Mutational analysis of a nanobody designed against an HTH cro/C1-type domain-containing protein

The target was an HTH cro/C1-type domain-containing protein.

Target sequence: MELSYKRLFKKLIDLDMQHNELMEKANVSRSTFYKLKNGENVTTDVLLRICDALDCDISEIVECIKND

Starting nanobody, numbered sequentially along the chain: QVQLVESGGALVQPGGSLRLSCAASGFTVRSATMRWYRQAPGKEREWVAAIYRGGGGTTYEDSVKGRFTISRDDARNTVYLQMNSLKPEDTAVYYCAARLRSDRRYYYNNEENYHWGQGTQVTVSS

Backbone model:
């Protein structure tokens, strides 16, 4: 079971929000944002800050992907 | 034709305030994401603030948070940047930029695909 942040990036497109704008609104560092882009782990605090910034639930930015 | 015309730039003392205006024609500002950028002499243009289409909120660059406020007047089809507590480092040409829904053919939301105004000069000096 792996995490995917594909929903986050689709949401940014729908909101017309640039990556640097999300980073400022959610107080996310460039290095942490790089992890999101590459599907690497981030802390739950980072995810909560993004949800606060986007006024959404975590299910709107993260999904579980099954490994077979 | 899409046009953006900035105004309100002036010379002010540190700690002063200015309100910039961006009058839009050829589209409705509420249906577009509107942004302010600035470019100081000898520096790259940098993003300052955004107001998202359809009431999607606002976002600010860290150095202007709490000092600058972006807003929109739908009746006047105009976007504003209220700038308070101005500092010498805020000295720049300020540009208004628009991303339209009709621009959806672009794969990436980037500056080269925006409509730009000609800019208004803000100078903060004693």
């Amino acid at each position: 079971m792996e995490l995917s942040y594909k929903r986050l990036f689709k949401k940014l497109i729908d909101l017309d929000m640039q990556h640097n704008e999300l980073m400022e609104k959610a107080n996310v560092s460039r290095s942490t944002f790089y992890k999101l882009k590459n599907g690497e782990n981030v802390t739950t605090d980072v995810l909560l800050r993004i949800c606060d910034a986007l006024d959404c639930d975590i299910s709107e930015i993260v999904e579980c992907i099954k490994n077979d | 034709q899409v046009q953006l015309v900035e105004s309100g730039g002036a010379l002010v003392q540190p700690g002063g305030s200015l309100r910039l205006s961006c009058a839009a024609s050829g589209f409705t500002v509420r249906s577009a994401t509107m942004r302010w950028y600035r470019q100081a002499p000898g520096k790259e243009r940098e993003w300052v603030a955004a107001i998202y289409r359809g009431g999607g909120g606002t976002t600010y660059e860290d150095s202007v948070k709490g000092r600058f406020t972006i807003s929109r007047d739908d009746a006047r089809n105009t976007v504003y940047l209220q700038m308070n507590s101005l500092k010498p480092e805020d000295t720049a040409v300020y540009y208004c930029a628009a991303r339209l829904r009709s621009d959806r053919r672009y794969y990436y939301n980037n500056e080269e695909n925006y409509h730009w105004g000609q800019g208004t000069q803000v100078t903060v000096s004693s």

All structures and changes in binding were predicted computationally, and none was confirmed by measurement.

Histidine in place of Tyr52, in the binder's CDR2, left predicted affinity far lower than that of the starting design, which served as the first template. The tyrosine had rested against target Asp16, Met17 and Glu21 and hydrogen-bonded to Glu21. The mutant could not be placed reliably, but the shorter histidine may have been unable to span these contacts.

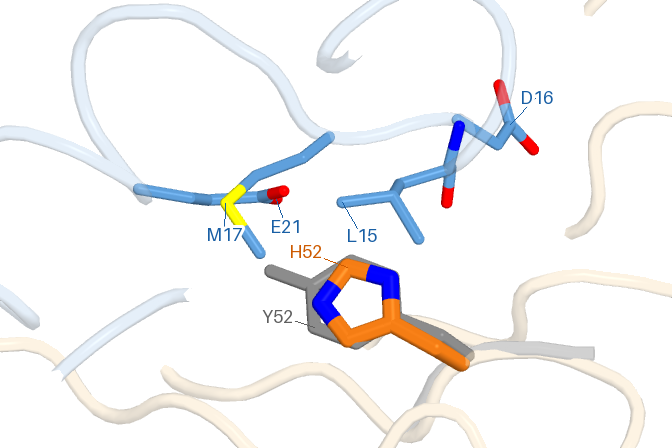
Histidine (new side chain, orange) in place of Tyr52 (old, gray), overlaid on the template pose beside target Leu15, Asp16, Met17 and Glu21 (blue). In every panel, a dashed line is a polar contact in that particular model; a bond that most other predictions lack is treated as absent in the text.

The mutant with leucine in place of Tyr52 was predicted to perform far worse than the template. No dependable binding mode emerged. Leucine offered hydrophobic bulk, but neither a flat ring nor a hydroxyl for target Glu21.

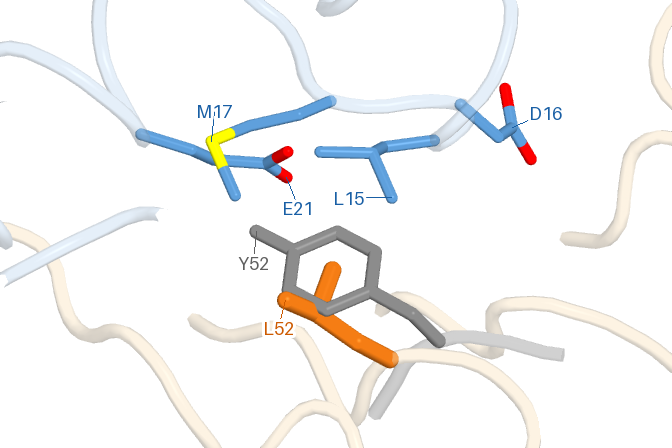
Leucine in place of Tyr52, with target Leu15, Asp16, Met17 and Glu21.

With tryptophan in place of Tyr52 and histidine in place of Tyr114 in CDR3, computed affinity went sharply down. The pose became uncertain. Tryptophan may have fitted poorly beside target Glu21, but binder Tyr114 had hydrogen-bonded to target Gln18, so either mutation could have been responsible.

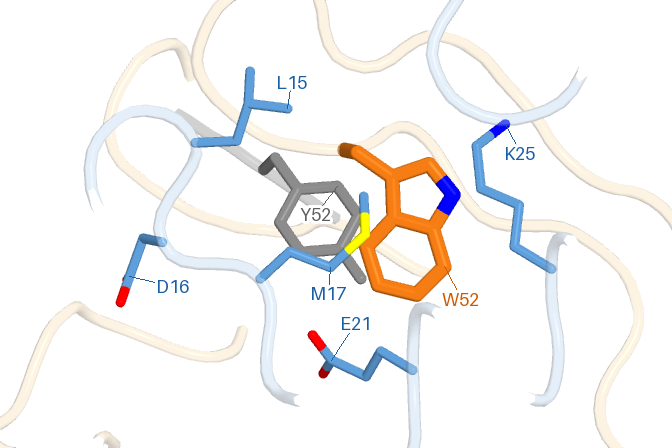
Tryptophan in place of Tyr52, with target Leu15, Asp16, Met17, Glu21 and Lys25.

Proline in place of Tyr52 left expected affinity far lower. No reliable complex was obtained. Proline removed the ring and hydroxyl that had engaged target Glu21 and may also have distorted CDR2.

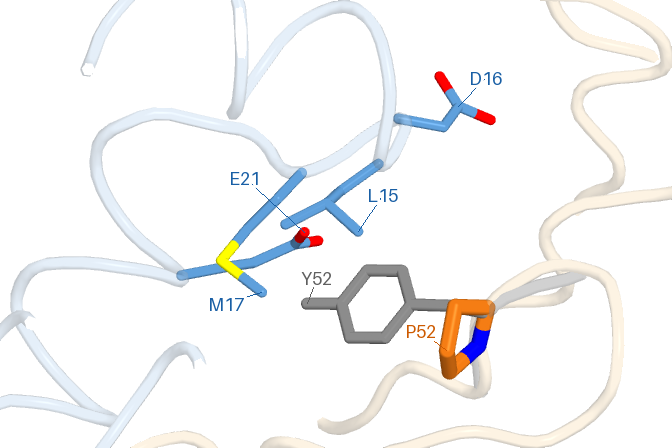
Proline in place of Tyr52, overlaid on the template pose beside target Leu15, Asp16, Met17 and Glu21.

The mutant with glutamate in place of Arg104, in CDR3, was predicted to bind better and became the template. Neither side chain touched the target consistently, so direct contacts did not explain the effect of this charge reversal. Elsewhere, binder Thr33 and Arg53 exchanged their polar contacts with target Asp16 for hydrogen bonds to the target backbone at Leu15 and Ile13, respectively. Binder Arg35 gained a salt bridge to target Asp16, and binder Glu61 no longer lay near the like charge of target Glu24.

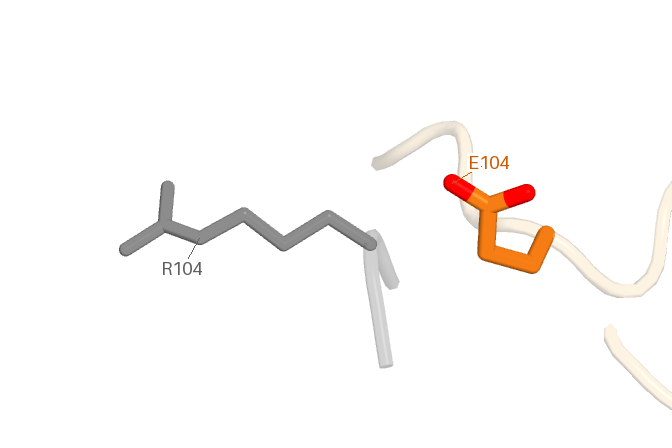
Glutamate in place of Arg104, with the earlier binder overlaid on the new pose and no target residue close enough to draw.

With asparagine in place of Arg35 in CDR1, proline in place of Thr59 in CDR2 and tryptophan in place of Tyr114, computed affinity fell steeply. The arginine had formed salt bridges with target Asp16 and Glu21, the threonine had lain against target Glu21, Glu24 and Lys25, and the tyrosine had bonded to target Gln18. Loss of the positive charge was one plausible cause, although the mutant's pose was unresolved.

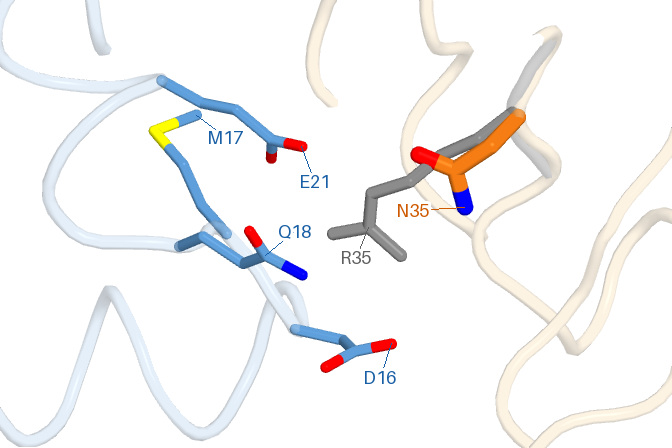
Asparagine in place of Arg35, overlaid on the template pose beside target Asp16, Met17, Gln18 and Glu21.

Glycine in place of Ala50, serine in place of Arg99 and arginine in place of Tyr114 left predicted affinity far lower. No trustworthy pose remained. The mutations removed a CDR2 methyl group that grazed target Glu21 and the CDR3 side chains that salt-bridged target Asp16 and hydrogen-bonded to target Gln18. Their effects could not be separated.

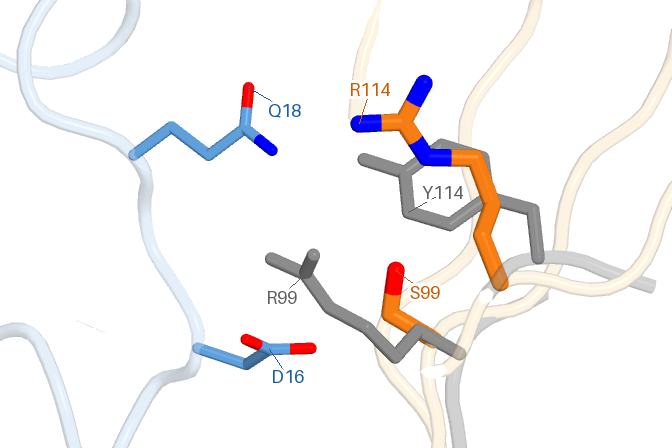
Serine in place of Arg99 and arginine in place of Tyr114, with target Asp16 and Gln18.

The mutant with aspartate in place of Tyr108 and serine in place of Asn110 was predicted to outperform the template, and both mutations were carried forward. Neither CDR3 position had made a persistent contact in the template. The aspartate now hydrogen-bonded to target His19 and paired with the positive charge of target Lys37, while the serine made a backbone hydrogen bond to target Gln18. Between them, binder Asn109 engaged target Asn20, suggesting that the whole segment fitted more closely.

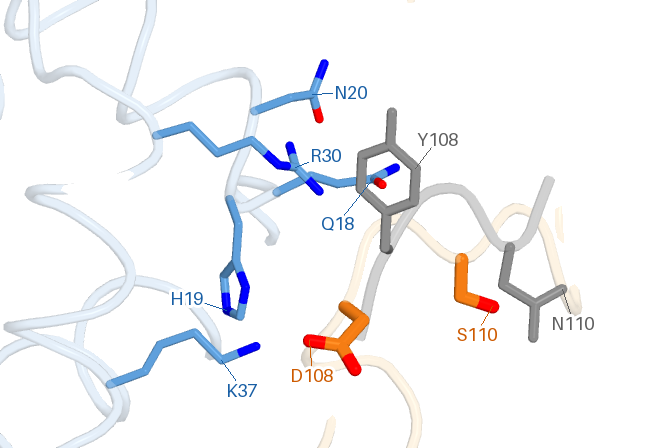
Aspartate in place of Tyr108 and serine in place of Asn110, with target Gln18, His19, Asn20, Arg30 and Lys37.

With serine in place of Thr28, valine in place of Gly56 and leucine in place of Ser102, computed affinity stayed about level, and the template was kept. Binder position 28 made no lasting contact in either form. In CDR2, where glycine had only brushed target Leu15 and Lys25, valine packed against the former and made a backbone hydrogen bond to the latter. In CDR3, leucine kept the serine's packing against target Asp16 but lost its bond to the backbone of target Ile13. Binder Tyr52, Arg53 and Thr58 also lost contacts, perhaps offsetting the gains.

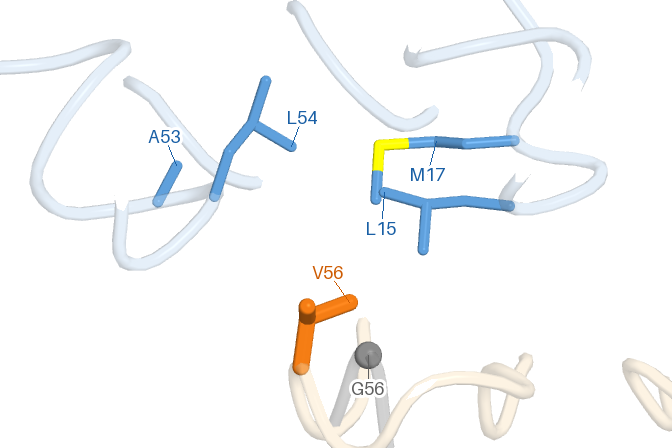
Valine in place of Gly56, with target Leu15, Met17, Ala53 and Leu54.

The mutant with only valine in place of Gly56 and leucine in place of Ser102 was predicted to perform on a par with the template and was not retained. The leucine now also reached target Ile13 and Asp14, but the other gains and losses recurred. The mutation at binder position 28 thus appeared to have mattered little.

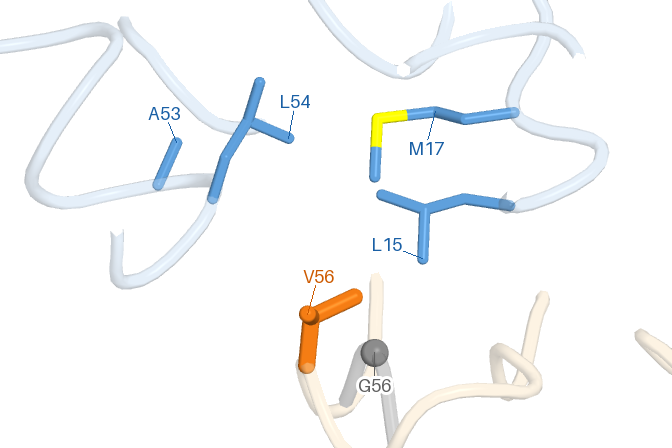
Valine in place of Gly56, beside target Leu15, Met17, Ala53 and Leu54.

Histidine in place of Ala32, together with valine in place of Gly56 and leucine in place of Ser102, left predicted affinity higher, and all three entered the template. The valine again met target Leu15 and Lys25, and the leucine lay against target Asp14 and Asp16. Comparison with the preceding mutant pointed to the histidine as the deciding change in this background. Like the alanine, it made no sustained target contact, so it may have acted indirectly through the shape of CDR1.

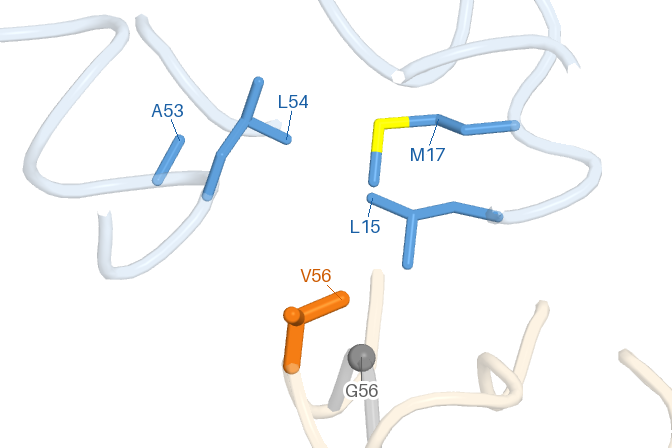
Valine in place of Gly56, shown with target Leu15, Met17, Ala53 and Leu54.

With lysine in place of Arg35, glycine in place of Ala50 and lysine in place of Arg53, computed affinity was essentially flat, and the template stood. The lysines preserved the arginines' hydrogen bonds to the target backbone at Asp16 and Asp14, and binder Lys35 still formed a salt bridge with target Glu21, though not with Asp16. Glycine gave up a marginal contact with target Glu21. Keeping long, positively charged side chains probably explained the tolerance.

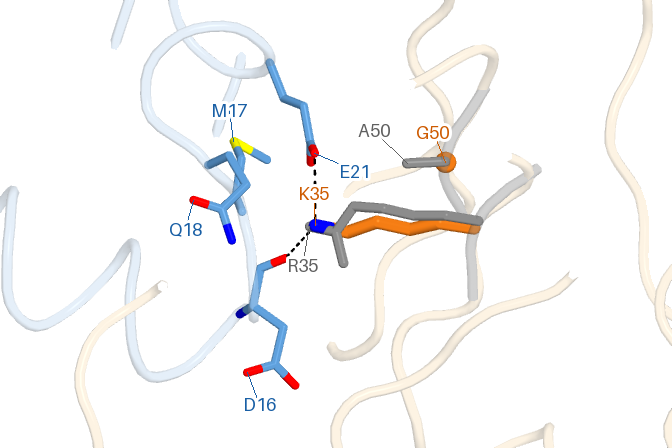
Lysine in place of Arg35 and glycine in place of Ala50, with target Asp16, Met17, Gln18 and Glu21.

Threonine in place of Ser31, lysine in place of Arg35 and glycine in place of Asn113 left expected affinity higher, and this mutant became the template. Here the lysine reproduced the arginine's salt bridges to target Asp16 and Glu21, while binder Trp47 lost its hydrogen bond to that glutamate. Binder positions 31 in CDR1 and 113 in CDR3 had no regular target contact before or after. The contacts therefore did not explain the gain, and no single mutation could be credited.

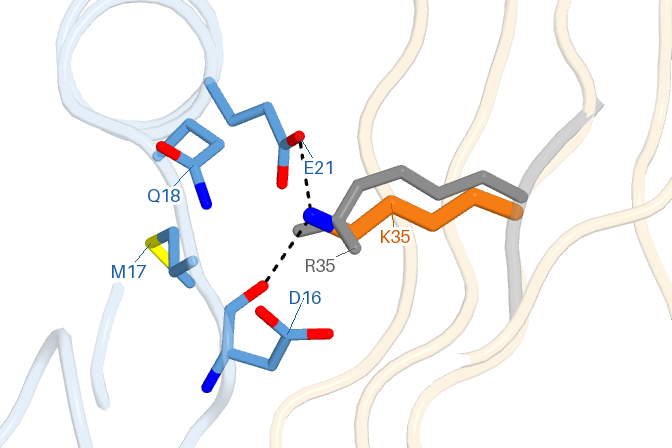
Lysine in place of Arg35, with target Asp16, Met17, Gln18 and Glu21.

The mutant with methionine in place of Tyr52, asparagine in place of Arg53 and arginine in place of Thr59 was predicted to bind far worse than the template. It had no well-defined pose. CDR2 lost the hydroxyl that bonded to target Glu21 and the charge that paired with target Asp14, while the new arginine may have crowded the target helix at Glu21, Glu24 and Lys25.

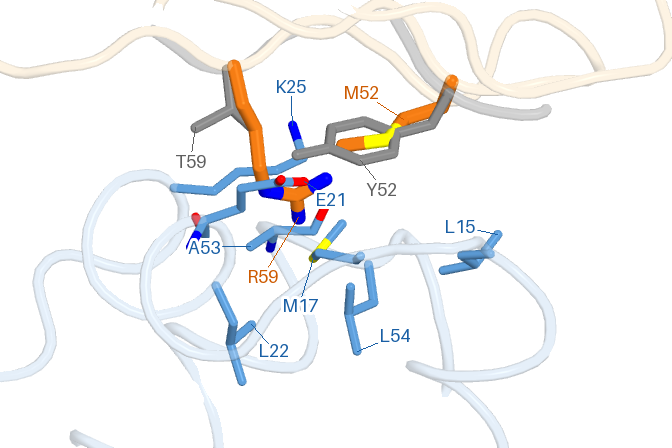
Methionine in place of Tyr52 and arginine in place of Thr59, overlaid on the template pose near target residues including Met17, Glu21 and Lys25.

With arginine in place of Leu102, computed affinity was about unchanged, and the template was kept. The leucine had covered target Ile13, Asp14 and Asp16, whereas the arginine engaged only Asp14, adding a salt bridge. That bridge, with new backbone hydrogen bonds from binder Asn109 and Ser110 to target Gln18, may have balanced the lost packing.

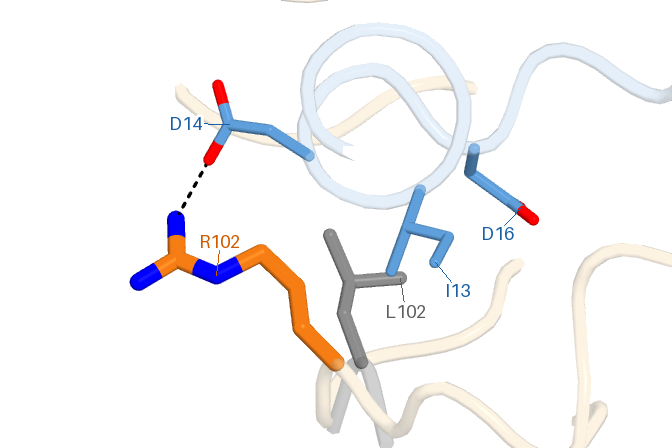
Arginine in place of Leu102, with target Ile13, Asp14 and Asp16.

Methionine in place of Thr33 and histidine in place of Tyr114 left predicted affinity far lower. The CDR1 threonine had hydrogen-bonded to the backbone of target Leu15 and rested on target Asp16, whereas the tyrosine now only skimmed target Asp16 and Gln18. A longer side chain without a hydroxyl plausibly suited the threonine's site poorly, but the pose was uncertain and neither mutation was tested alone.

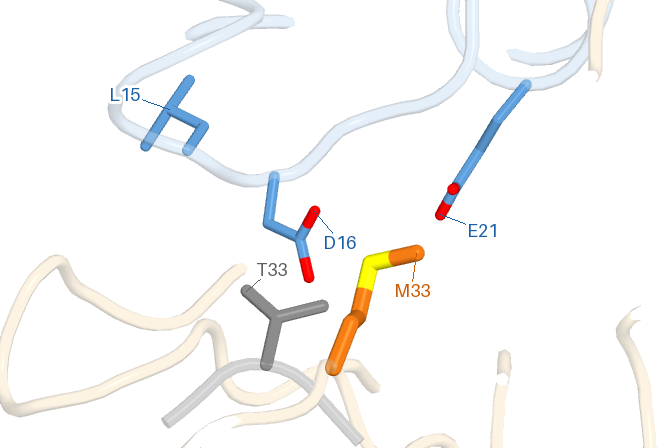
Methionine in place of Thr33, with target Leu15, Asp16 and Glu21.

The mutant with alanine in place of Arg53 and tryptophan in place of Thr58 was predicted to perform worse than the template. Alanine lost the salt bridge and hydrogen bond to target Asp14 and scarcely reached target Leu15. With tryptophan, the backbone hydrogen bond to target Lys25 gave way to a glancing contact. Either loss in CDR2 could have contributed.

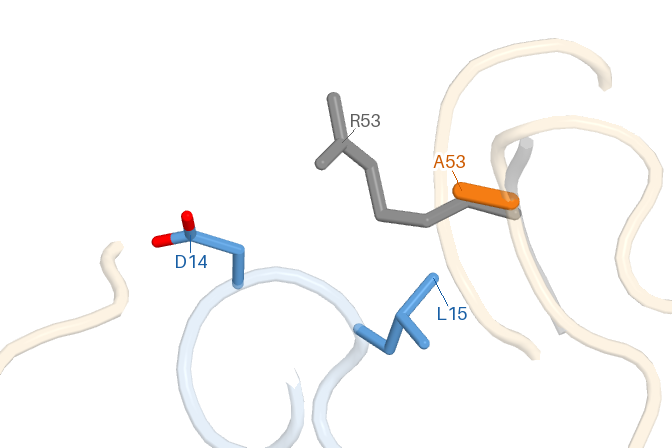
Alanine in place of Arg53, with target Asp14 and Leu15.

With aspartate in place of Thr59 and arginine in place of Tyr114, computed affinity dropped sharply. The aspartate still lay against target Glu24 and Lys25 but lost contact with target Glu21, while the arginine, like the tyrosine, only grazed target Asp16 and Gln18. Repulsion between the new carboxylate and the target's helical glutamates was a likely factor, though it was not isolated.

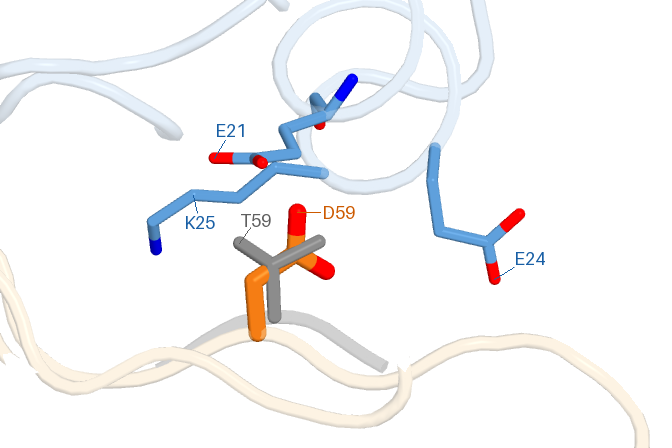
Aspartate in place of Thr59, with target Glu21, Glu24 and Lys25.

Proline in place of Leu102 left predicted affinity about where it was, and the mutation was not adopted. Proline kept the packing against target Ile13 and Asp14 but not Asp16, and binder Asn109 and Ser110 gained backbone hydrogen bonds to target Gln18. This CDR3 position seemed to accept quite different side chains.

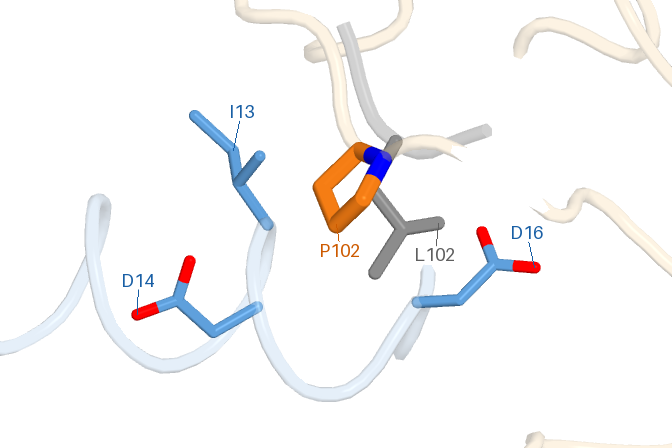
Proline in place of Leu102, with target Ile13, Asp14 and Asp16.

The best design carried Thr31, His32, Lys35, Val56, Leu102, Glu104, Asp108, Ser110 and Gly113. It was predicted to bind far better than the starting nanobody, and its interface was modelled with confidence.

Final sequence: QVQLVESGGALVQPGGSLRLSCAASGFTVRTHTMKWYRQAPGKEREWVAAIYRGGVGTTYEDSVKGRFTISRDDARNTVYLQMNSLKPEDTAVYYCAARLRLDERYYDNSEEGYHWGQGTQVTVSS

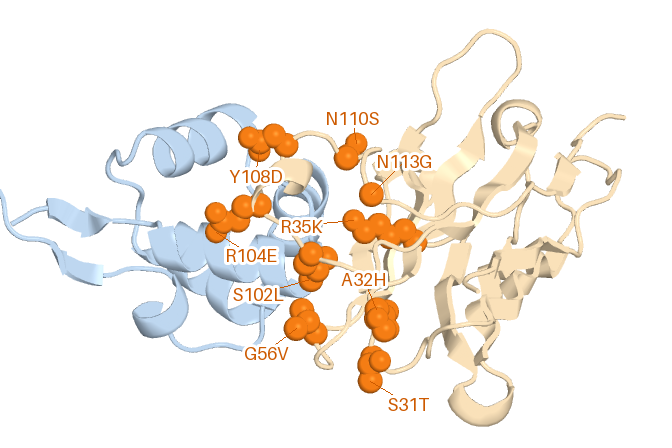
The final complex, with the target in pale blue, the binder in pale orange and side chains that differ from the start as orange spheres.

Overall, the predictions favored a binder that met the target's acidic surface with positive charge: lysine or arginine at position 35 for target Asp16 and Glu21, a basic residue at 53 for target Asp14, and arginine at 99 for target Asp16. The clearest preference was for binder Tyr52, whose ring lay on target Met17 and Glu21 and for which no tested replacement served. Small, polar threonines at binder positions 33 and 59 also appeared to be favored, although that evidence came from combined mutations.

Around this core, the favored binder placed Val56 against target Leu15 and Leu54 and accepted leucine, arginine or proline at position 102. Binder His32 and Glu104 improved predicted binding without steady contacts when introduced, although Glu104 touched target Ile13 in the final model. Binder Asp108 and Ser110 helped as a pair, but only the serine remained in the final interface, against target Gln18. The predictions argued against replacing binder Tyr52 and, less directly, against neutralizing the basic positions, enlarging position 33, or putting an acid, proline or arginine at 59. They also suggested keeping binder Tyr114, since every mutant that altered it fared far worse, though it was never changed alone.